# Nanobody variants against the S23 ribosomal protein

The target was the S23 ribosomal protein: MAGSYKDLIVWQRAIQMTLAVYKLSAAFPKDETYGLTSQIRRASVSVASNIAEGYGRGSRGEYRQFLGIARGSNCEVQTQLFIARELGYGTPGLQKDADDLSDQVGKMLHALLDKLNRPSTN

The starting nanobody, numbered sequentially along its chain, was: QLQLVESGGGLVQAGGSMRLSCAASRNIINYLLGWHRQAPGKQRELVAKIGGRAAIYADSVKGRFTISRDNTKNTVYLQMNSLKVEDTAVYYCAALDLDTLDEYWGQGTQVTVSS

Predicted structure:
């Protein structure tokens, strides 16, 4: 049986971020159901999904590749959080929760990718 | 932190089979695991790696070697079939912690294939 990505700290934090995004976006206007709400939820799910995909692959280079995609999706979440805040969507507390978690995920992905970009004999 | 101990090496005749084992000192579930080898006078080379789902192999061993993992025993295996004299090397177990990206290596086990 393969190992579990659920024990990876960056994956756990990405899940927490996704849940915060869902809580925040539940208060977005109904006109956004197929707009910003759908987009930000999809982007946030993609972060954790790509981390798990990298875990499942068989090489360091593939792990790096999928973490890179996860970082891109996290930047997308951060942009969409900014847009939601500028439009006055959601509450300040839920905005702060999602912002803090997306920032933490971004820092974790950055640190991992910096290490993975170094030469390795593995 | 993580200690890796290889076993199962030794002398085998060409065409034969051998299974290497690598016992880890702790849970291996979040590690990318692999086998490398180094023949006399040559550089260490990848033999096989296994992640959470998929395995990859060097071209020279595809179809003959199989990597597997038993997370309940914290052990990774290399089943080597149809052995050739060219497979003679010291075989090393390796692990990459996917959370910290720390790398760990075993001490190696000698495999000698005689013709």
């Amino acid at each position: 049986m393969a190992g579990s990505y659920k024990d990876l700290i960056v994956w756990q934090r990405a899940i927490q971020m996704t849940l915060a995004v869902y809580k925040l976006s539940a208060a977005f206007p109904k006109d956004e159901t197929y707009g910003l709400t759908s987009q930000i939820r999809r982007a946030s799910v993609s972060v954790a999904s790509n981390i798990a995909e990298g875990y499942g692959r068989g090489s360091r280079g593939e792990y790096r590749q999928f973490l890179g995609i996860a970082r891109g999706s996290n930047c997308e979440v951060q942009t969409q959080l900014f847009i939601a805040r500028e439009l006055g969507y959601g509450t300040p507390g839920l905005q702060k929760d999602a912002d803090d978690l997306s920032d933490q995920v971004g820092k974790m992905l950055h640190a991992l990718l910096d290490k993975l970009n170094r030469p390795s004999t593995n | 932190q993580l200690q890796l101990v290889e076993s199962g090496g030794g002398l085998v005749q060409a065409g034969g089979s051998m299974r290497l084992s690598c016992a880890a000192s702790r849970n291996i579930i979040n590690y990318l695991l692999g086998w490398h080898r180094q023949a006399p006078g040559k550089q260490r080379e990848l033999v096989a790696k296994i992640g959470g789902r998929a395995a990859i192999y060097a071209d020279s061993v595809k179809g003959r070697f199989t990597i597997s993992r038993d997370n309940t025993k914290n052990t990774v295996y290399l089943q080597m079939n149809s052995l050739k004299v060219e497979d003679t090397a010291v075989y090393y177990c390796a692990a990459l912690d996917l959370d910290t990206l720390d790398e760990y290596w075993g001490q190696g086990t000698q495999v000698t294939v005689s013709s």

Every structure here, and every gain, loss or tie, was computed rather than measured.

## Step 1: p.Asn30Gly/p.Glu103Tyr

With p.Asn30Gly/p.Glu103Tyr, predicted affinity fell sharply from the starting design, our first incumbent. In CDR1, Asn30 had rested against the target's Asp7 and Leu8, while Glu103 in CDR3 had hydrogen-bonded to target Ser120 and touched Asn122. The variant could not be placed reliably, and neither swap could be blamed alone.

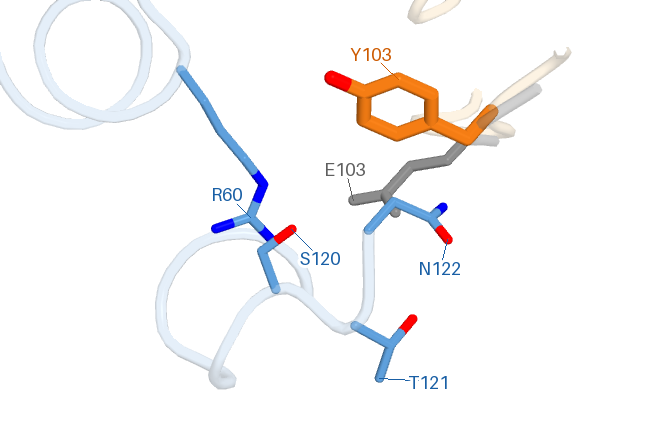
Here is p.Glu103Tyr, with the old side chain gray, the new one orange, and target Arg60, Ser120, Thr121 and Asn122 blue. The close-ups each come from a single predicted structure, whose polar contacts are dashed; the discussion ignores those that don't recur across predictions.

## Step 2: p.Leu96Gly

The swap p.Leu96Gly gave a poorer predicted binder. This CDR3 leucine had leaned on target Arg60, whereas glycine only grazed target Asn122. Binder Glu103 gained a hydrogen bond to target Thr121, but binder Leu101 lost target Tyr63, so removing the side chain may have loosened the loop.

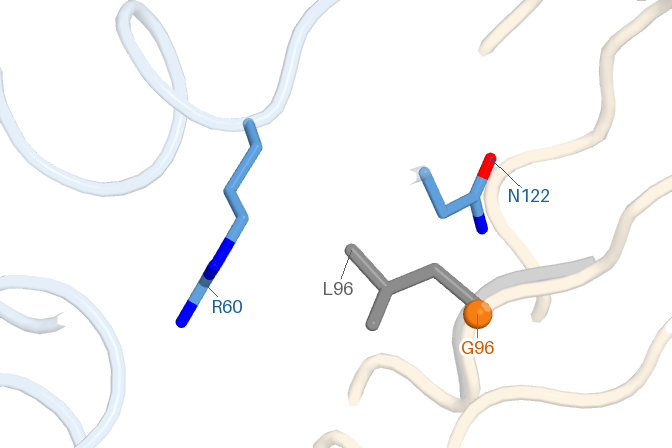
The swap p.Leu96Gly appears beside target Arg60 and Asn122.

## Step 3: p.Asp99Ser

Predicted affinity decreased with p.Asp99Ser, also in CDR3. Aspartate had nestled against target Leu8 and Ile9 and hydrogen-bonded to the Ile9 backbone. Serine merely brushed target Leu8 and Leu112, and was probably too short to make that bond.

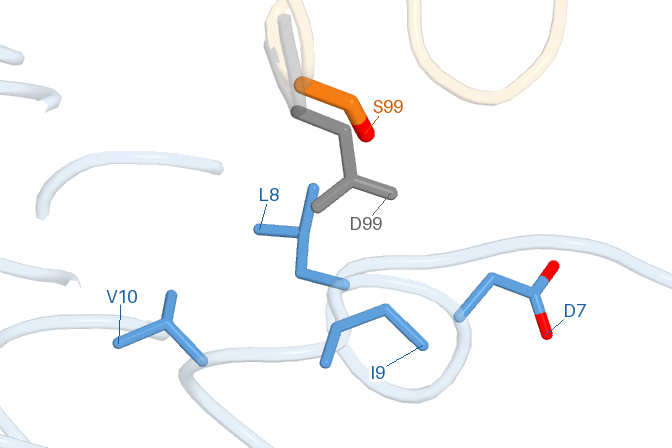
Target Asp7, Leu8, Ile9 and Val10 accompany p.Asp99Ser.

## Step 4: p.Ile29Val/p.Ala54Gln

The pair p.Ile29Val/p.Ala54Gln outperformed the start in silico and became the incumbent. In CDR1, Val29 kept the contact with target Ser4 and the backbone hydrogen bond to Tyr55, and added Gly3. In CDR2, Gln54 kept the backbone bond to target Gly56 and, being longer, reached Arg57. Either addition might have helped.

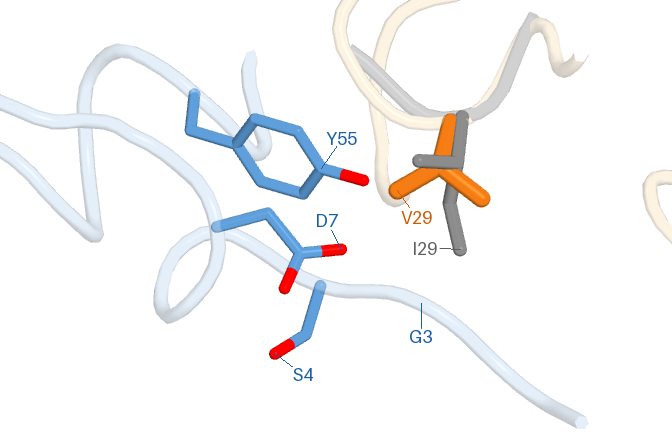
This view shows p.Ile29Val with target Gly3, Ser4, Asp7 and Tyr55.

## Step 5: p.Arg53Gly

Next, p.Arg53Gly was predicted to diminish binding greatly. The CDR2 arginine had formed a salt bridge with target Glu53 and a backbone hydrogen bond with target Gly56. With glycine, no dependable pose emerged. The charge pairing apparently outweighed any repulsion from nearby target Arg57.

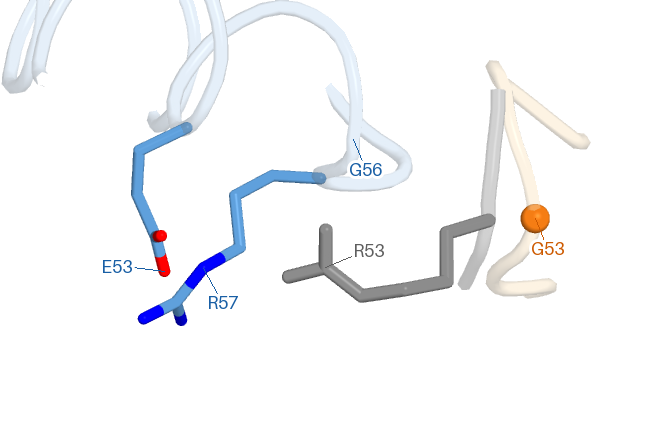
Here p.Arg53Gly is drawn with target Glu53, Gly56 and Arg57.

## Step 6: p.Arg53Asp/p.Gln54Met

Under p.Arg53Asp/p.Gln54Met, predicted affinity fell steeply, and the binding geometry was uncertain. Aspartate put a negative charge where the binder had paired with target Glu53, plausibly turning attraction into repulsion. The effect of replacing the glutamine beside target Arg57 could not be separated.

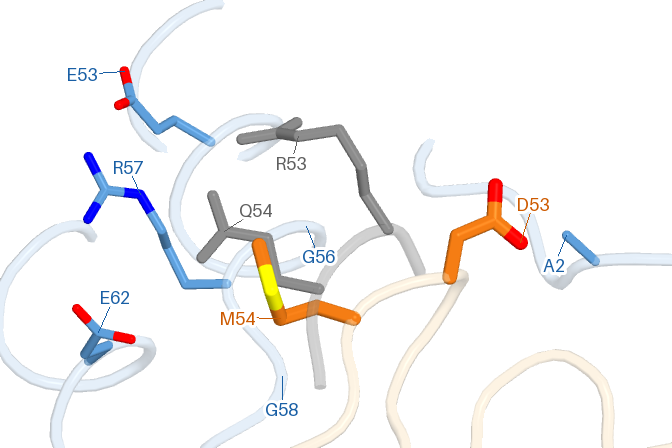
The pair p.Arg53Asp/p.Gln54Met appears with target residues including Glu53, Gly56 and Arg57.

## Step 7: p.Asp99Asn/p.Leu101Ile

With p.Asp99Asn/p.Leu101Ile, predicted affinity rose, and both CDR3 swaps were carried forward. Asn99 preserved the contact with target Leu8 and the bond to the Ile9 backbone. Ile101 stayed against target Leu112, Lys115 and Leu116 but left Tyr63, while framework His36 picked up target Asn122. These contacts did not clearly explain the gain.

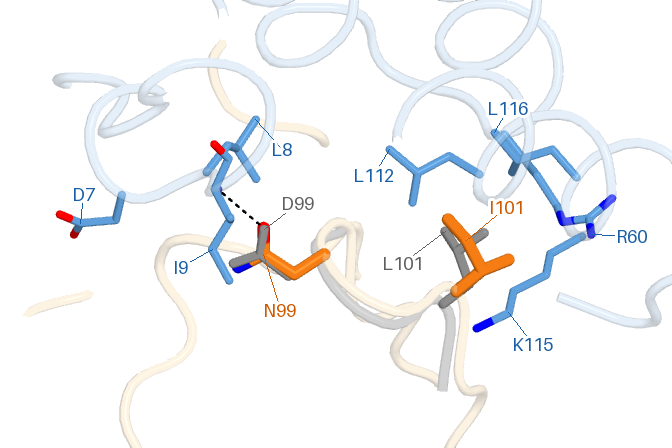
Here is p.Asp99Asn/p.Leu101Ile among target residues including Leu8, Ile9, Leu112, Lys115 and Leu116.

## Step 8: p.Glu103Asp

Shortening a CDR3 side chain through p.Glu103Asp gave a better predicted binder and a new incumbent. Aspartate retained the hydrogen bond to target Ser120 and added one to Asn122, suggesting that the shorter acid fitted this polar tail more closely. Binder Ile101 also met target Tyr63.

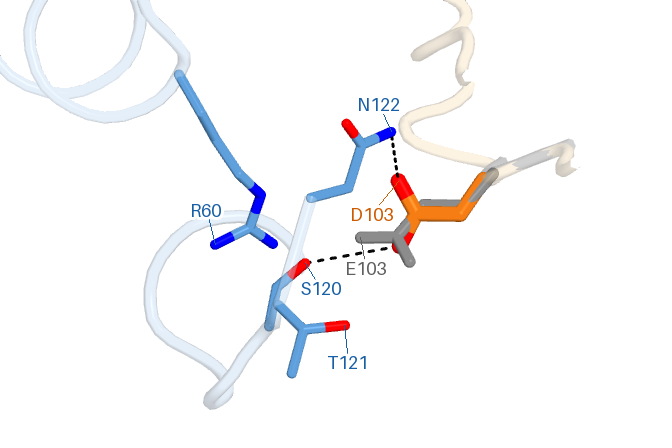
Target Arg60, Ser120, Thr121 and Asn122 are shown with p.Glu103Asp.

## Step 9: p.Gly52Pro/p.Gln54Ala

The CDR2 pair p.Gly52Pro/p.Gln54Ala badly underperformed the incumbent in silico. Pro52 touched target Tyr55 without glycine's backbone bond, and Ala54 only skimmed target Gly58. Binder positions 53 and 54 lost their backbone bonds to target Gly56, as did Val29 to target Tyr55. New hydrogen bonds from binder Asn30 did not compensate. Since alanine had bonded to Gly56 in the starting design, the likelier cause was proline, which is rigid and lacks an amide hydrogen.

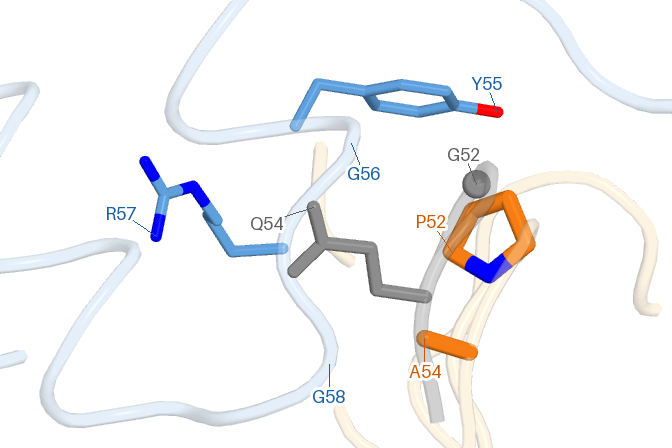
This view places p.Gly52Pro/p.Gln54Ala beside target Tyr55 through Gly58.

## Step 10: p.Gly51Ile/p.Leu98Arg

Predicted affinity decreased markedly with p.Gly51Ile/p.Leu98Arg. Gly51 in CDR2 had lightly touched target Tyr55 through Gly58, and Leu98 in CDR3 had lain against target Tyr55 and Tyr63. No trustworthy pose remained. Crowding at the first site or charge at the second could have been responsible.

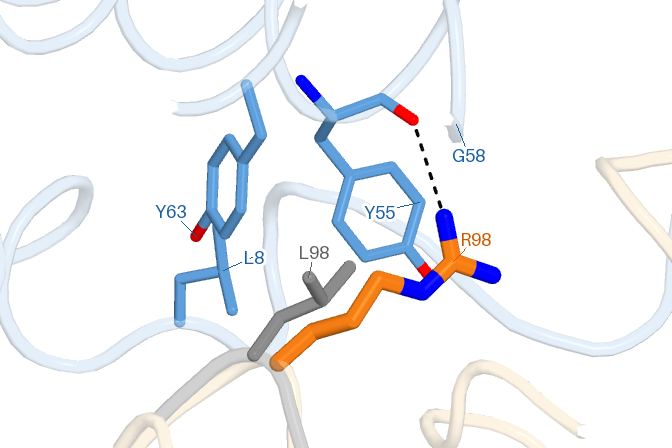
The swap p.Leu98Arg appears with target Leu8, Tyr55, Gly58 and Tyr63.

## Step 11: p.Leu96Pro

The variant p.Leu96Pro was a far poorer predicted binder, with no reliable placement. Proline probably sacrificed leucine's contact with target Arg60 and may also have distorted the CDR3 backbone.

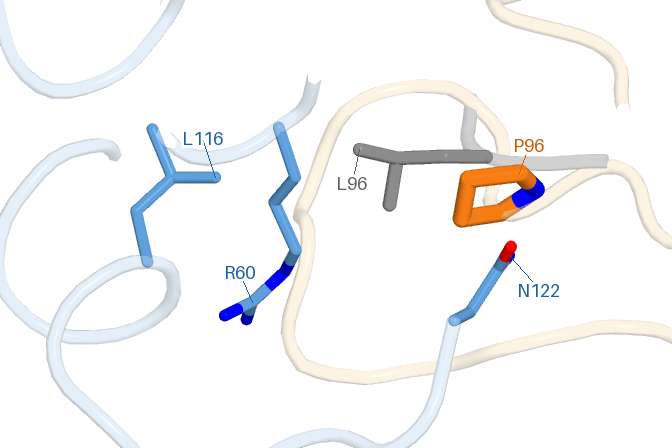
Laid onto the earlier design's pose, p.Leu96Pro is shown with target Arg60, Leu116 and Asn122.

## Step 12: p.Asn99Asp

The reversal p.Asn99Asp left predicted affinity essentially unchanged, so the incumbent kept Asn99. Both side chains touched target Leu8 and bonded to the Ile9 backbone, so shape seemed to matter more than charge. This also hinted that Ile101 had supplied the gain in step 7.

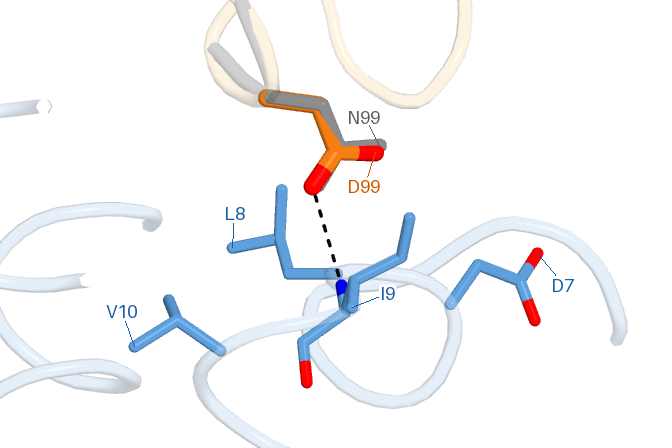
Here p.Asn99Asp sits beside target Asp7 through Val10.

## Step 13: p.Leu98Ala

With p.Leu98Ala, predicted affinity fell a long way, and the complex could not be modelled with confidence. Alanine's methyl group was presumably too small to replace leucine against the rings of target Tyr55 and Tyr63.

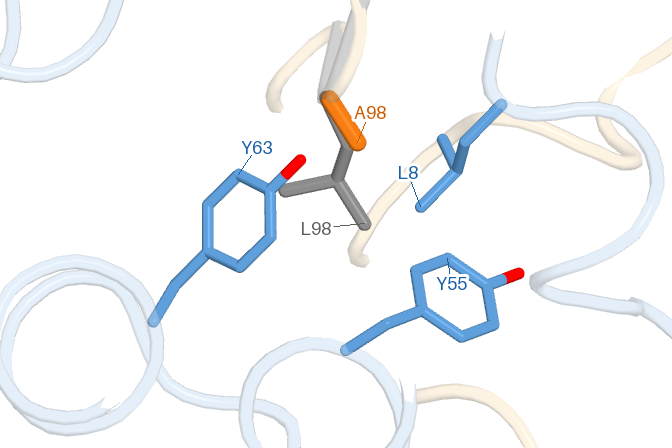
Target Leu8, Tyr55 and Tyr63 accompany p.Leu98Ala.

## Step 14: p.Asn30Ile

Back in CDR1, p.Asn30Ile was predicted to boost binding and joined the incumbent. Isoleucine gave up a hydrogen bond to the target's Asp7 backbone but still lay against Asp7 and Leu8, perhaps offering that leucine a better nonpolar partner. Elsewhere, binder Asn99 gained packing against target Ile9, while binder Ile101 lost target Tyr63 and binder Asp103 lost its bond to target Ser120.

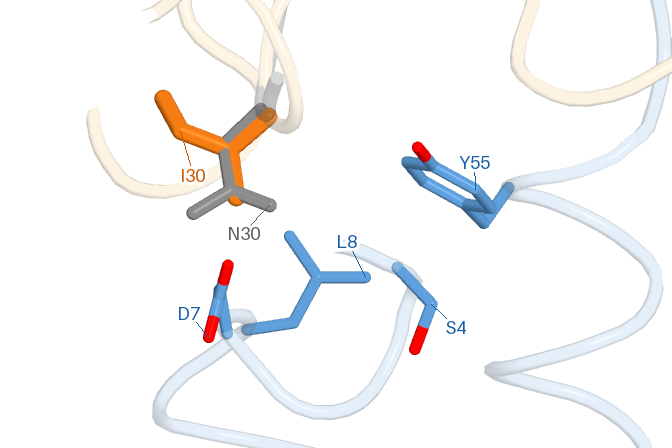
This view shows p.Asn30Ile with target Ser4, Asp7, Leu8 and Tyr55.

## Step 15: p.Leu98Asn

In silico, p.Leu98Asn underperformed by a wide margin. Asparagine kept the backbone bond and contact with target Tyr63 but lost Tyr55, and binder Asp103 regaining target Ser120 did not make up for it. A polar group of similar size apparently could not replace leucine's hydrophobic surface.

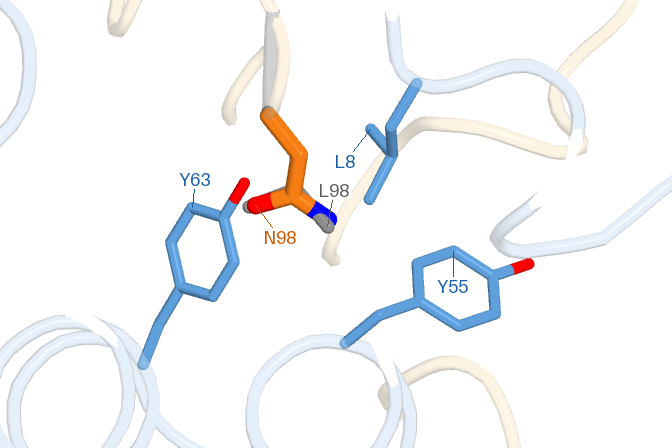
Here is p.Leu98Asn with target Leu8, Tyr55 and Tyr63.

## Step 16: p.Leu96Asp/p.Asn99Asp

Predicted affinity decreased with p.Leu96Asp/p.Asn99Asp. Despite its opposite charge, binder Asp96 held no lasting contact with target Arg60 or any other target residue, and binder Ala95 lost its backbone bond to target Asn122. Asp99 still bonded to the target backbone at Ile9, but no longer at Asp7. Step 12 made position 96 the likelier cause, though the background had since changed.

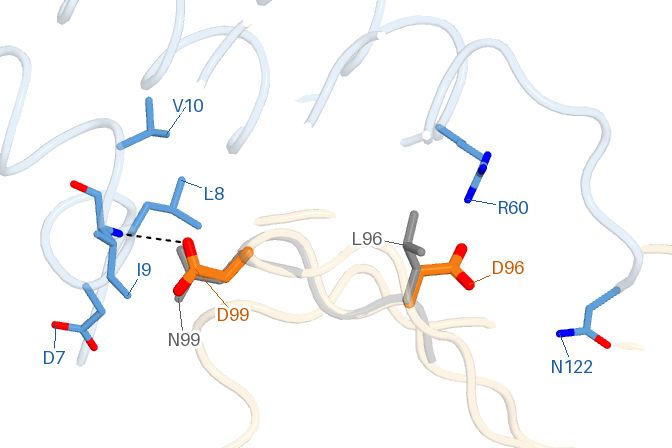
The pair p.Leu96Asp/p.Asn99Asp appears with target Asp7 through Val10, Arg60 and Asn122.

## Step 17: p.Gly51Pro/p.Gly52Leu

The pair p.Gly51Pro/p.Gly52Leu made a much poorer predicted binder. Pro51 met target Gly58 and Leu52 met target Tyr55, but the backbone bond from position 52 disappeared. So did binder Arg53's salt bridge and the links from binder His36 and Lys49 to target Asn122. Replacing both glycines probably reshaped CDR2.

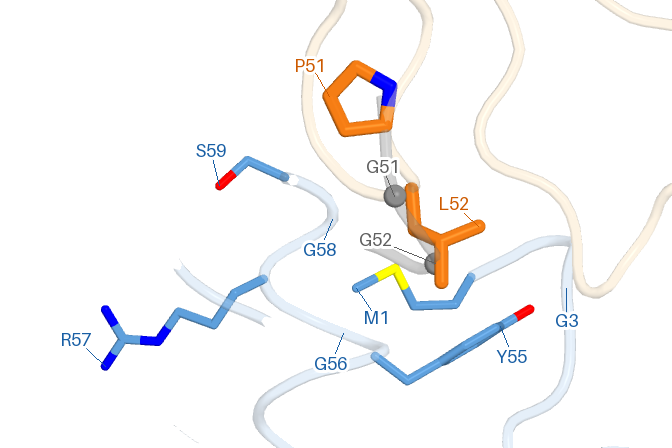
Here p.Gly51Pro/p.Gly52Leu is drawn with target residues including Tyr55 through Ser59.

## The final design and what the predictions favored

The overall best came from step 14 and carried p.Ile29Val/p.Asn30Ile/p.Ala54Gln/p.Asp99Asn/p.Leu101Ile/p.Glu103Asp. It was a far better predicted binder than the start, with a confidently modelled interface.

Its sequence was: QLQLVESGGGLVQAGGSMRLSCAASRNIVIYLLGWHRQAPGKQRELVAKIGGRQAIYADSVKGRFTISRDNTKNTVYLQMNSLKVEDTAVYYCAALDLNTIDDYWGQGTQVTVSS

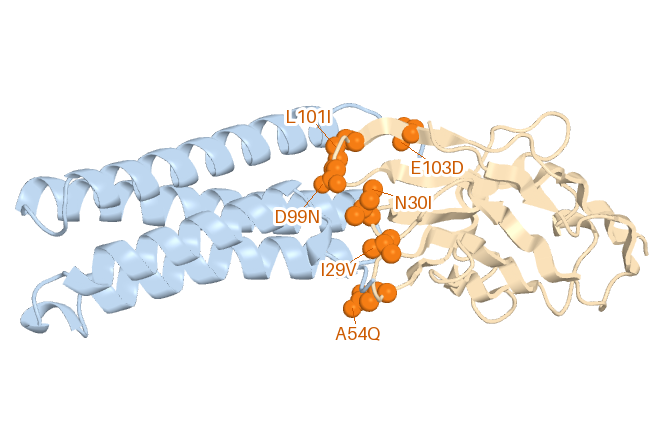
The whole final complex shows the target in pale blue, the binder in pale orange, and side chains that differ from the start as orange spheres.

So what did this target want? In CDR2, the predictions favored backbone pairing with target Tyr55 and Gly56, with glycines at binder positions 51 and 52 and an arginine at 53 facing target Glu53. In CDR3, they favored leucine at 96 against target Arg60, leucine at 98 against target Tyr55 and Tyr63, and a branched hydrophobic residue at 101 along the target's Leu112 helix.

The preferred polar groups were asparagine or aspartate at 99 for the target's Ile9 backbone, and aspartate at 103 for its tail. In CDR1, isoleucine at 30 was favored beside target Leu8. Binder Val29 and Gln54 were supported only as a pair.

The predictions argued against proline or bulk at the CDR2 glycines, against losing the positive charge at 53 or shortening 99 to serine, and against trading either leucine at 96 or 98 for something small, polar or rigid.